The target is a Bet v1-like protein from Leotiomyceta.

Target sequence: MSLLTVESHITIDKPASEVFNFISTPSNWAGLHPGSARIIGEGITSSAVVGTRFIEVIDDGHRPVFDAHWVITRSVKDEFFQFQFPSDFAHGPFQEIVITYNITAKGEASTAFTRRMVSWVRPGADTSELAAFSENDMHNKYVAGVKARLEAK

Starting binder sequence: MRRRKFTEEEREDAEELIEVLEELIEAVESAEIDEEEREGWLYPLRARVEELRNEVDIMIGEDLRLINEAFSFLDRAR

Predicted complex (target, then binder):
């Protein structure tokens, strides 16, 4: 099996435009889950345009520091934001990762937010490691972090 | 774009992609959306299934983006 999908959903008590503006700005991602230490690049302190490239430094204190290289591949204001890791992982089970932020207004101050990761797994990856990754609560903690940050404003 | 015969591993990978793409096609066919929007999704999804069945190379980055975009569209259409 090569295709792996993980998705997390949450309702955020903010307008869709505020959710989109927050999550489409990569500099806001630092600290949303335990390992997202910092974001390095240009064009990342406002809503990033398609083609913007940047690095998310993953440092959870338990594993070697990892630099995730992202490129923004699609953006539809207040609805959809997509980014991709375009190079092979040297140390991970994943050959390619595409992440989308899907945003749906449920009212003037209520938004459904989905983070969906669709990835291609390297041949020979450990099946139990992939299952553990898929069941890891970090995915849900990420979207909860987005909600917390936005609702604290 | 070169056409070559898939290895057994590539054929298995292509079938996995086809299964997901066909699920997306069925969902788009039954969605409560207008016909122009429906055809706008059905055309690229069906074309990609046909390409994979004809052993056109797997394009991992593009295939994952197509899958994610179709899923996201369906979530918004609900």
């Amino acid at each position: 099996m090569s295709l792996l999908t993980v998705e997390s959903h949450i309702t955020i008590d903010k307008p869709a435009s505020e959710v989109f503006n927050f999550i489409s700005t990569p500099s806001n991602w630092a600290g949303l889950h335990p390992g997202s230490a910092r974001i390095i690049g240009e064009g990342i302190t406002s809503s990033a345009v398609v083609g913007t490239r940047f690095i998310e430094v993953i440092d959870d204190g338990h594993r070697p520091v990892f630099d995730a290289h992202w490129v923004i591949t699609r953006s539809v204001k207040d609805e959809f934001f997509q980014f991709q890791f375009p190079s092979d992982f040297a140390h991970g089970p994943f050959q390619e990762i595409v992440i989308t932020y899907n945003i749906t207004a449920k009212g003037e101050a209520s938004t459904a937010f989905t983070r969906r990761m669709v990835s291609w797994v390297r041949p020979g990856a450990d099946t139990s490691e992939l299952a553990a990754f898929s069941e890891n609560d970090m995915h849900n903690k990420y979207v909860a972090g987005v909600k917390a940050r936005l609702e604290a404003k | 774009m070169r056409r070559r015969k898939f290895t057994e591993e590539e054929r298995e990978d292509a079938e996995e992609l086809i299964e997901v793409l066909e699920e997306l096609i069925e969902a788009v066919e039954s969605a409560e959306i207008d016909e122009e929007e429906r055809e706008g999704w059905l055309y690229p999804l069906r074309a990609r299934v046909e390409e994979l069945r004809n052993e056109v190379d797997i394009m991992i980055g593009e295939d994952l983006r197509l899958i994610n975009e179709a899923f996201s569209f369906l979530d918004r259409a609900r």

Every structure and every effect on binding described here is a computed estimate, and none comes from measurement.

## Mutant 1: N68S

N68S gives a predicted gain. In the starting design, N68 on the binder's helix 3 hydrogen-bonds to the backbone of target V98 and lies against V98, R116 and V118 on the target's sheet. Serine gives up that bond and only grazes target Q82, V98, T100 and V118, while binder R65 loses its packing with Q82 and V98. Thinner contacts do not explain an improvement, though a smaller side chain may let the helix settle more comfortably. S68 is carried forward, and this mutant becomes the parent, the design against which later ones are compared until it is bettered.

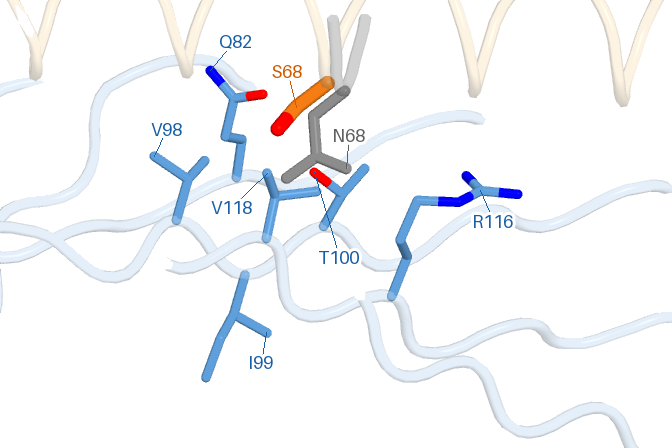
N68S near target V98, T100, R116 and V118, with the old side chain gray, the new one orange and target residues blue. These views use one predicted model apiece and draw its polar contacts as dashes; the discussion ignores those that don't recur across predictions.

## Mutant 2: E62R

E62R is predicted to be strongly deleterious. Binder E62, also on helix 3, has no lasting contact with the target, yet the mutant cannot be placed reliably in a complex. No lost contact accounts for this, although reversing the charge might disturb the binder's own electrostatics. E62 stays.

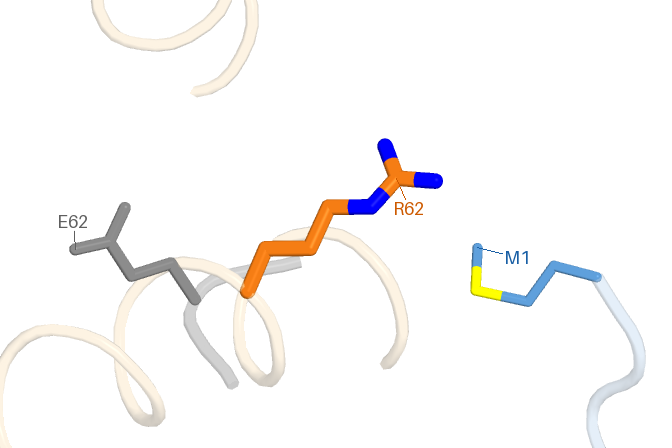
E62R, shown with target M1.

## Mutant 3: D13F and L64I

Together, D13F and L64I produce a large predicted loss. In the parent, D13 on helix 1 rests against target W120, and L64 on helix 3 sits among target L3, E96, V98, V118, S119 and W120. The mutant has no dependable binding mode. Phenylalanine could crowd W120, or the β-branched isoleucine could fit the leucine's largely hydrophobic site poorly, but the effects cannot be separated. Neither is kept.

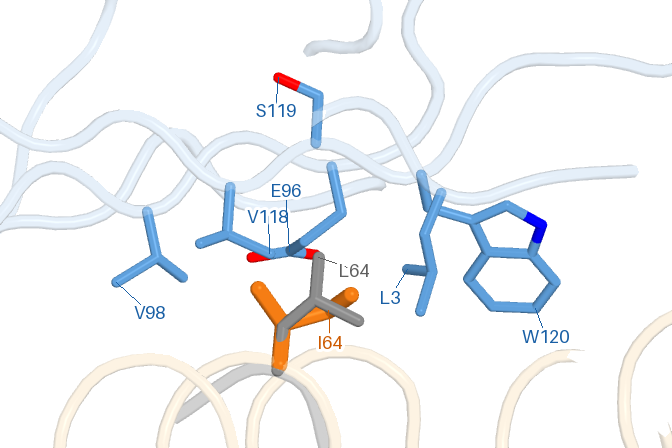
L64I among target L3, E96, V98, V118, S119 and W120.

## Mutant 4: E9R and L17D

The pairing of E9R and L17D, both on helix 1, is computed to be highly unfavorable. Binder E9 only brushes target P123, whereas L17 lies against target W120, and the mutant's placement is uncertain. Putting a carboxylate where leucine covers an aromatic ring is a plausible cause, though the charge reversal at position 9 may contribute. The parent is unchanged.

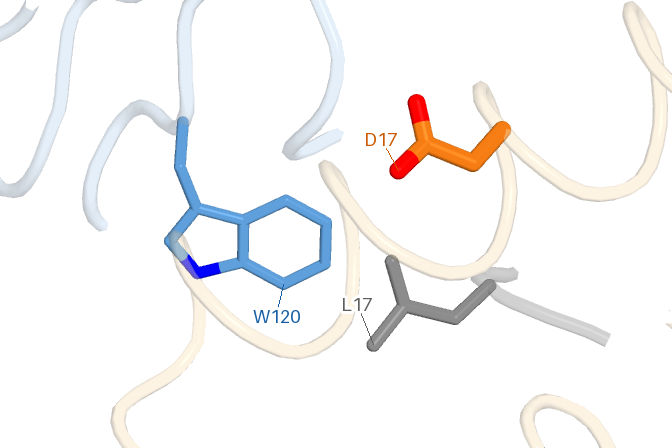
L17D beside target W120, with the mutant overlaid on the parent's pose.

## Mutant 5: L64N

L64N is expected to hurt badly. The binder's leucine fills the site lined by target L3, V98, V118 and W120, and with asparagine no trustworthy complex emerges. The two side chains branch alike, but an amide needs hydrogen-bond partners that these mostly nonpolar surroundings probably cannot supply. L64 is retained.

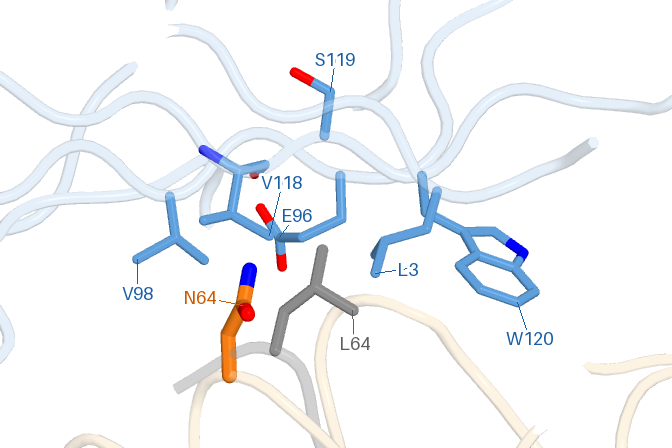
L64N superposed on the parent's pose, near target L3, V98, V118 and W120.

## Mutant 6: E16D and V20D

A large predicted loss follows from E16D with V20D. In the parent, these helix 1 positions hold the target's N-terminus: E16 touches M1 and S2 and hydrogen-bonds to the backbone of S2 and L3, while V20 meets the L3 side chain. The mutant finds no well-defined position on the target. Aspartate may be too short for the backbone bonds at 16, too polar for the leucine opposite 20, or both. Both substitutions are dropped.

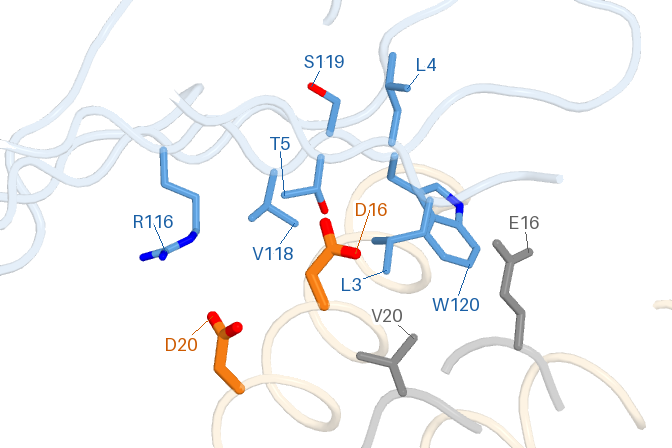
E16D and V20D overlaid on the parent's pose, with target L3, L4, T5 and W120 among the residues drawn.

## Mutant 7: F71Q

F71Q is predicted to be neutral. On helix 3, glutamine lies along target R116 as phenylalanine does, and binder R65 regains contact with target Q82. An aromatic ring therefore seems unnecessary here, perhaps because either side chain can flank the arginine. With no clear advantage to the change, F71 remains.

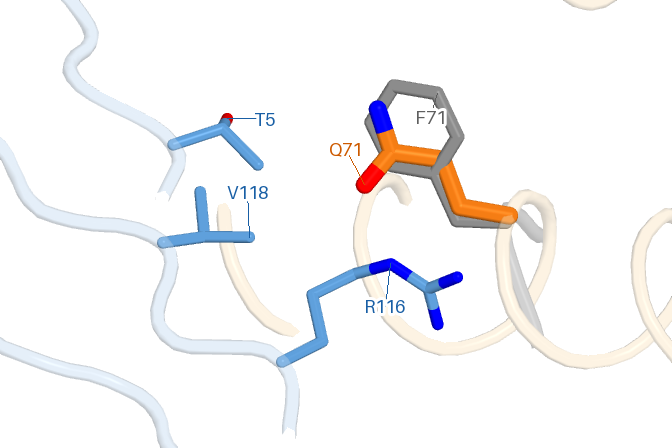
F71Q with target T5, R116 and V118.

## Mutant 8: D13W

D13W is computed to be very unfavorable. Binder D13 touches only target W120, and tryptophan extends that contact to M1 and P123. The wider contact does not explain the loss. A bulky ring may strain the way helix 1 meets the target, a reading that also fits the phenylalanine in mutant 3. D13 is kept.

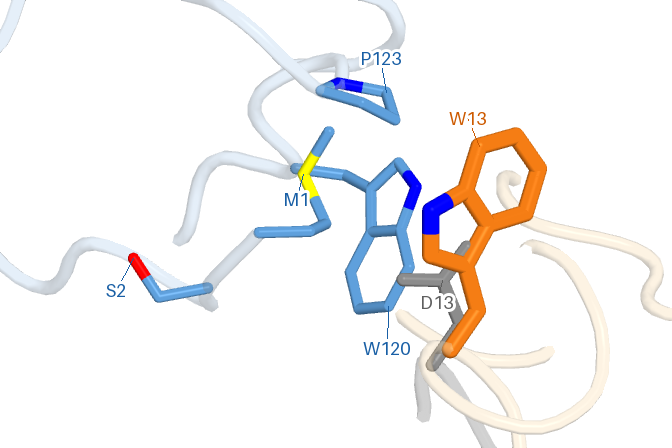
D13W next to target M1, S2, W120 and P123.

## Mutant 9: E16F and R65Y

Combining E16F and R65Y is predicted to be severely deleterious. Phenylalanine cannot reproduce the hydrogen bonds from binder E16 to the backbone of target S2 and L3. On helix 3, tyrosine replaces an arginine that contacts target T73 and hydrogen-bonds to Q84. Either change could be costly, and without a credible model of the complex the blame cannot be divided. The parent stands.

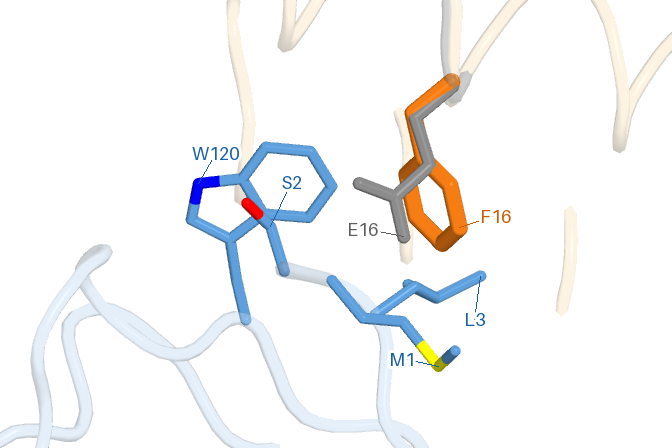
E16F laid over the parent's pose, near target M1, S2, L3 and W120.

## Mutant 10: E16R

E16R brings a large predicted loss. Arginine still touches target S2, but the contact with M1 and the backbone hydrogen bonds to S2 and L3 disappear, and binder L64 loses its contact with L3. Glutamate can accept hydrogen bonds from backbone NH groups, which arginine cannot. A need for an acceptor with enough reach would also fit the aspartate and phenylalanine mutants, though each has a second substitution. E16 stays.

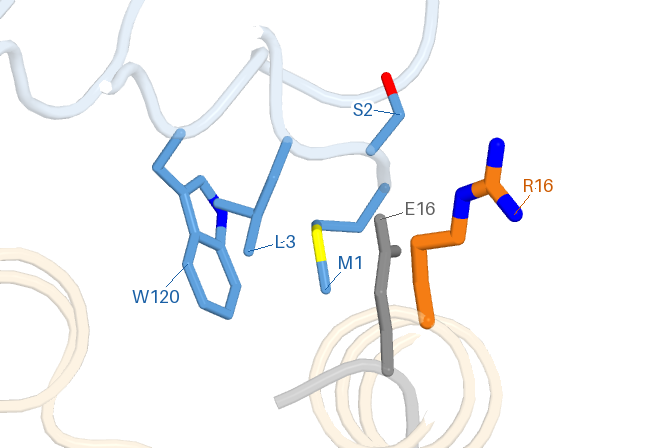
E16R with target M1, S2, L3 and W120.

## Mutant 11: E69D and D75E

E69D with D75E brings a large predicted gain. Both lie on helix 3. The shorter D69 keeps the salt bridge to target R74 and the hydrogen bond to Q82, while shedding the packing against R74 and F80. The longer E75 keeps the salt bridge to target R116, adds hydrogen bonds to N102 and T114, and rests against T114. Elsewhere, binder S68 gains a hydrogen bond to target T100, and R65 again meets Q82 and V98.

The charges are unchanged, so the benefit probably comes from side-chain lengths that better match the polar groups on the sheet. This mutant alone cannot apportion the credit. Both substitutions pass into the new parent.

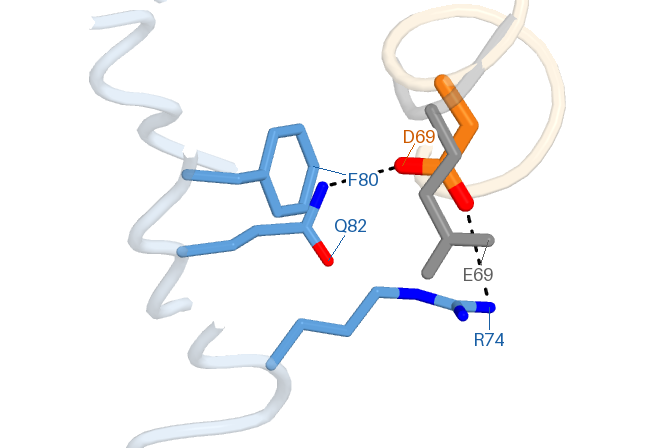
E69D beside target R74, F80 and Q82.

## Mutant 12: V20A

V20A is expected to hurt substantially. Binder V20 sits against target L3, which alanine scarcely reaches. Binder E16 picks up a contact with target W120, but R65 loses its packing with T73, Q82 and Q84, hinting at a shift that spreads to helix 3. Position 20 appears to need nonpolar bulk, consistent with the aspartate in mutant 6. Valine is retained.

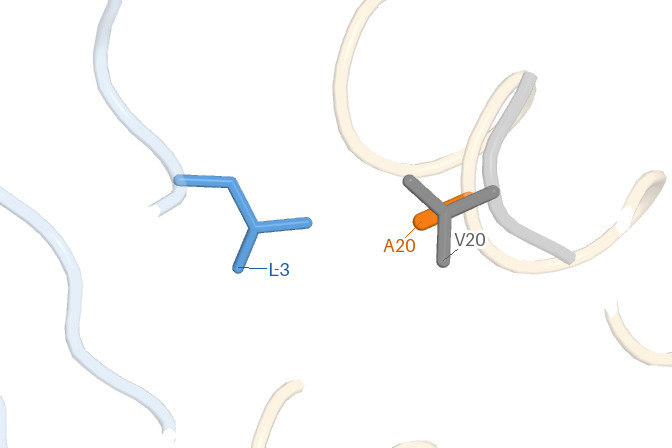
V20A opposite target L3.

## Mutant 13: G61A and F71H

The double substitution G61A and F71H is computed to be strongly unfavorable. In the parent, G61 on helix 3 makes only glancing contact with target Q84, E96 and V98, and F71 flanks target R116. The mutant's binding mode is unresolved. The tolerance of glutamine at 71 casts suspicion on the alanine, but histidine could behave differently. Neither is adopted.

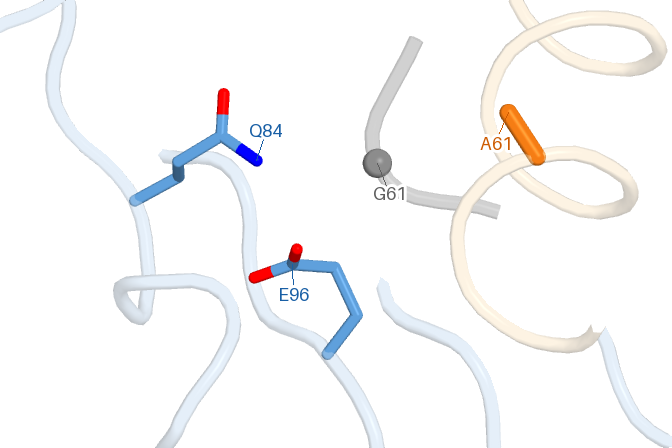
G61A near target Q84 and E96, with the double mutant overlaid on the parent's pose.

## Mutant 14: G61A

G61A alone also gives a large predicted loss. Again no reliable complex forms, so the alanine is sufficient to account for the previous result, and the effect of F71H remains unknown. Alanine normally suits a helix better than glycine, which suggests that the problem is space: the binder may pass too close to target Q84, E96 and V98 to admit a methyl group. G61 stays.

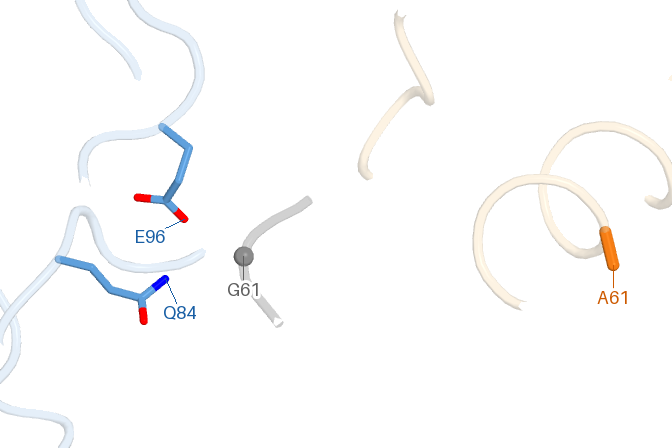
G61A superposed on the parent's pose, with target Q84 and E96.

## Mutant 15: D69E

Reverting position 69 with D69E is predicted to be deleterious. Glutamate keeps the salt bridge to target R74 and the hydrogen bond to Q82, and it restores contact with F80, so the contacts offer no obvious reason. Aspartate may make the same bonds with less strain or less loss of flexibility. Because binder E75 is present in both designs, this comparison shows that D69 itself contributes to the predicted benefit. It is kept.

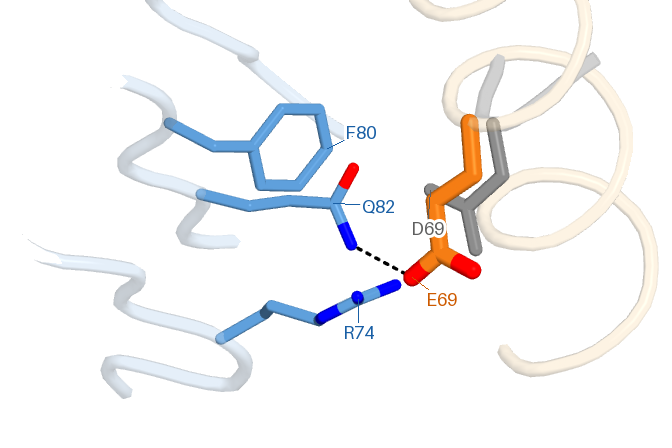
D69E with target R74, F80 and Q82.

## Mutant 16: E32N

E32N leaves predicted binding essentially unchanged. Position 32 lies in a binder loop, and neither side chain contacts the target consistently. Binder E16 gains a contact with target W120, to no evident benefit. The substitution is not carried forward.

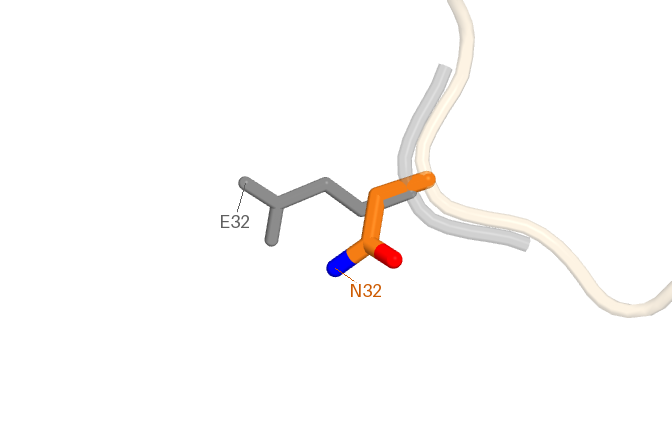
E32N, with no target residue near enough to be drawn.

## What the predictions favor

The best design overall is mutant 11, which carries N68S, E69D and D75E. Its interface is modelled with confidence, and it represents a large predicted gain over the start.

Final binder sequence: MRRRKFTEEEREDAEELIEVLEELIEAVESAEIDEEEREGWLYPLRARVEELRNEVDIMIGEDLRLISDAFSFLERAR

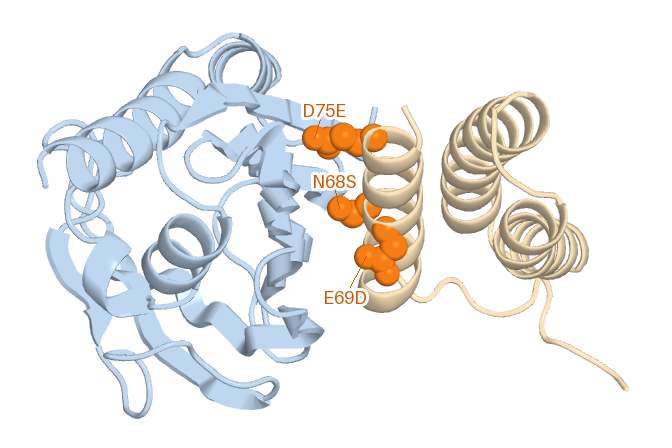
The final complex, with the target pale blue, the binder pale orange and the side chains that differ from the start as orange spheres.

The predictions favor a binder that covers the hydrophobic patch formed by target L3, V98, V118 and W120. Leucine at binder position 64 is central, and valine at 20 supplies nonpolar bulk against L3. Binder L17 and I60 also meet W120, though neither is tested alone. At the edge of the patch, position 16 favors glutamate for its hydrogen bonds to the target's N-terminal backbone.

Along helix 3, the predictions favor glycine at 61 and polar side chains of suitable length. In the final model, serine at 68 hydrogen-bonds to target T100 and R116, a short acid at 69 pairs with R74 and Q82, and a longer acid at 75 reaches R116, N102 and T114. Binder R65, S72 and R76 add hydrogen bonds to the target, although their individual worth is untested. Position 71 accepts glutamine, and loop position 32 accepts asparagine.

The changes to avoid are a polar residue at 64, less bulk at 20, even a methyl group at 61, a large ring at 13, and arginine at 16 or 62. Added contact alone is a poor guide on this target, since both W13 and E69 touch more of it and are predicted to bind less well.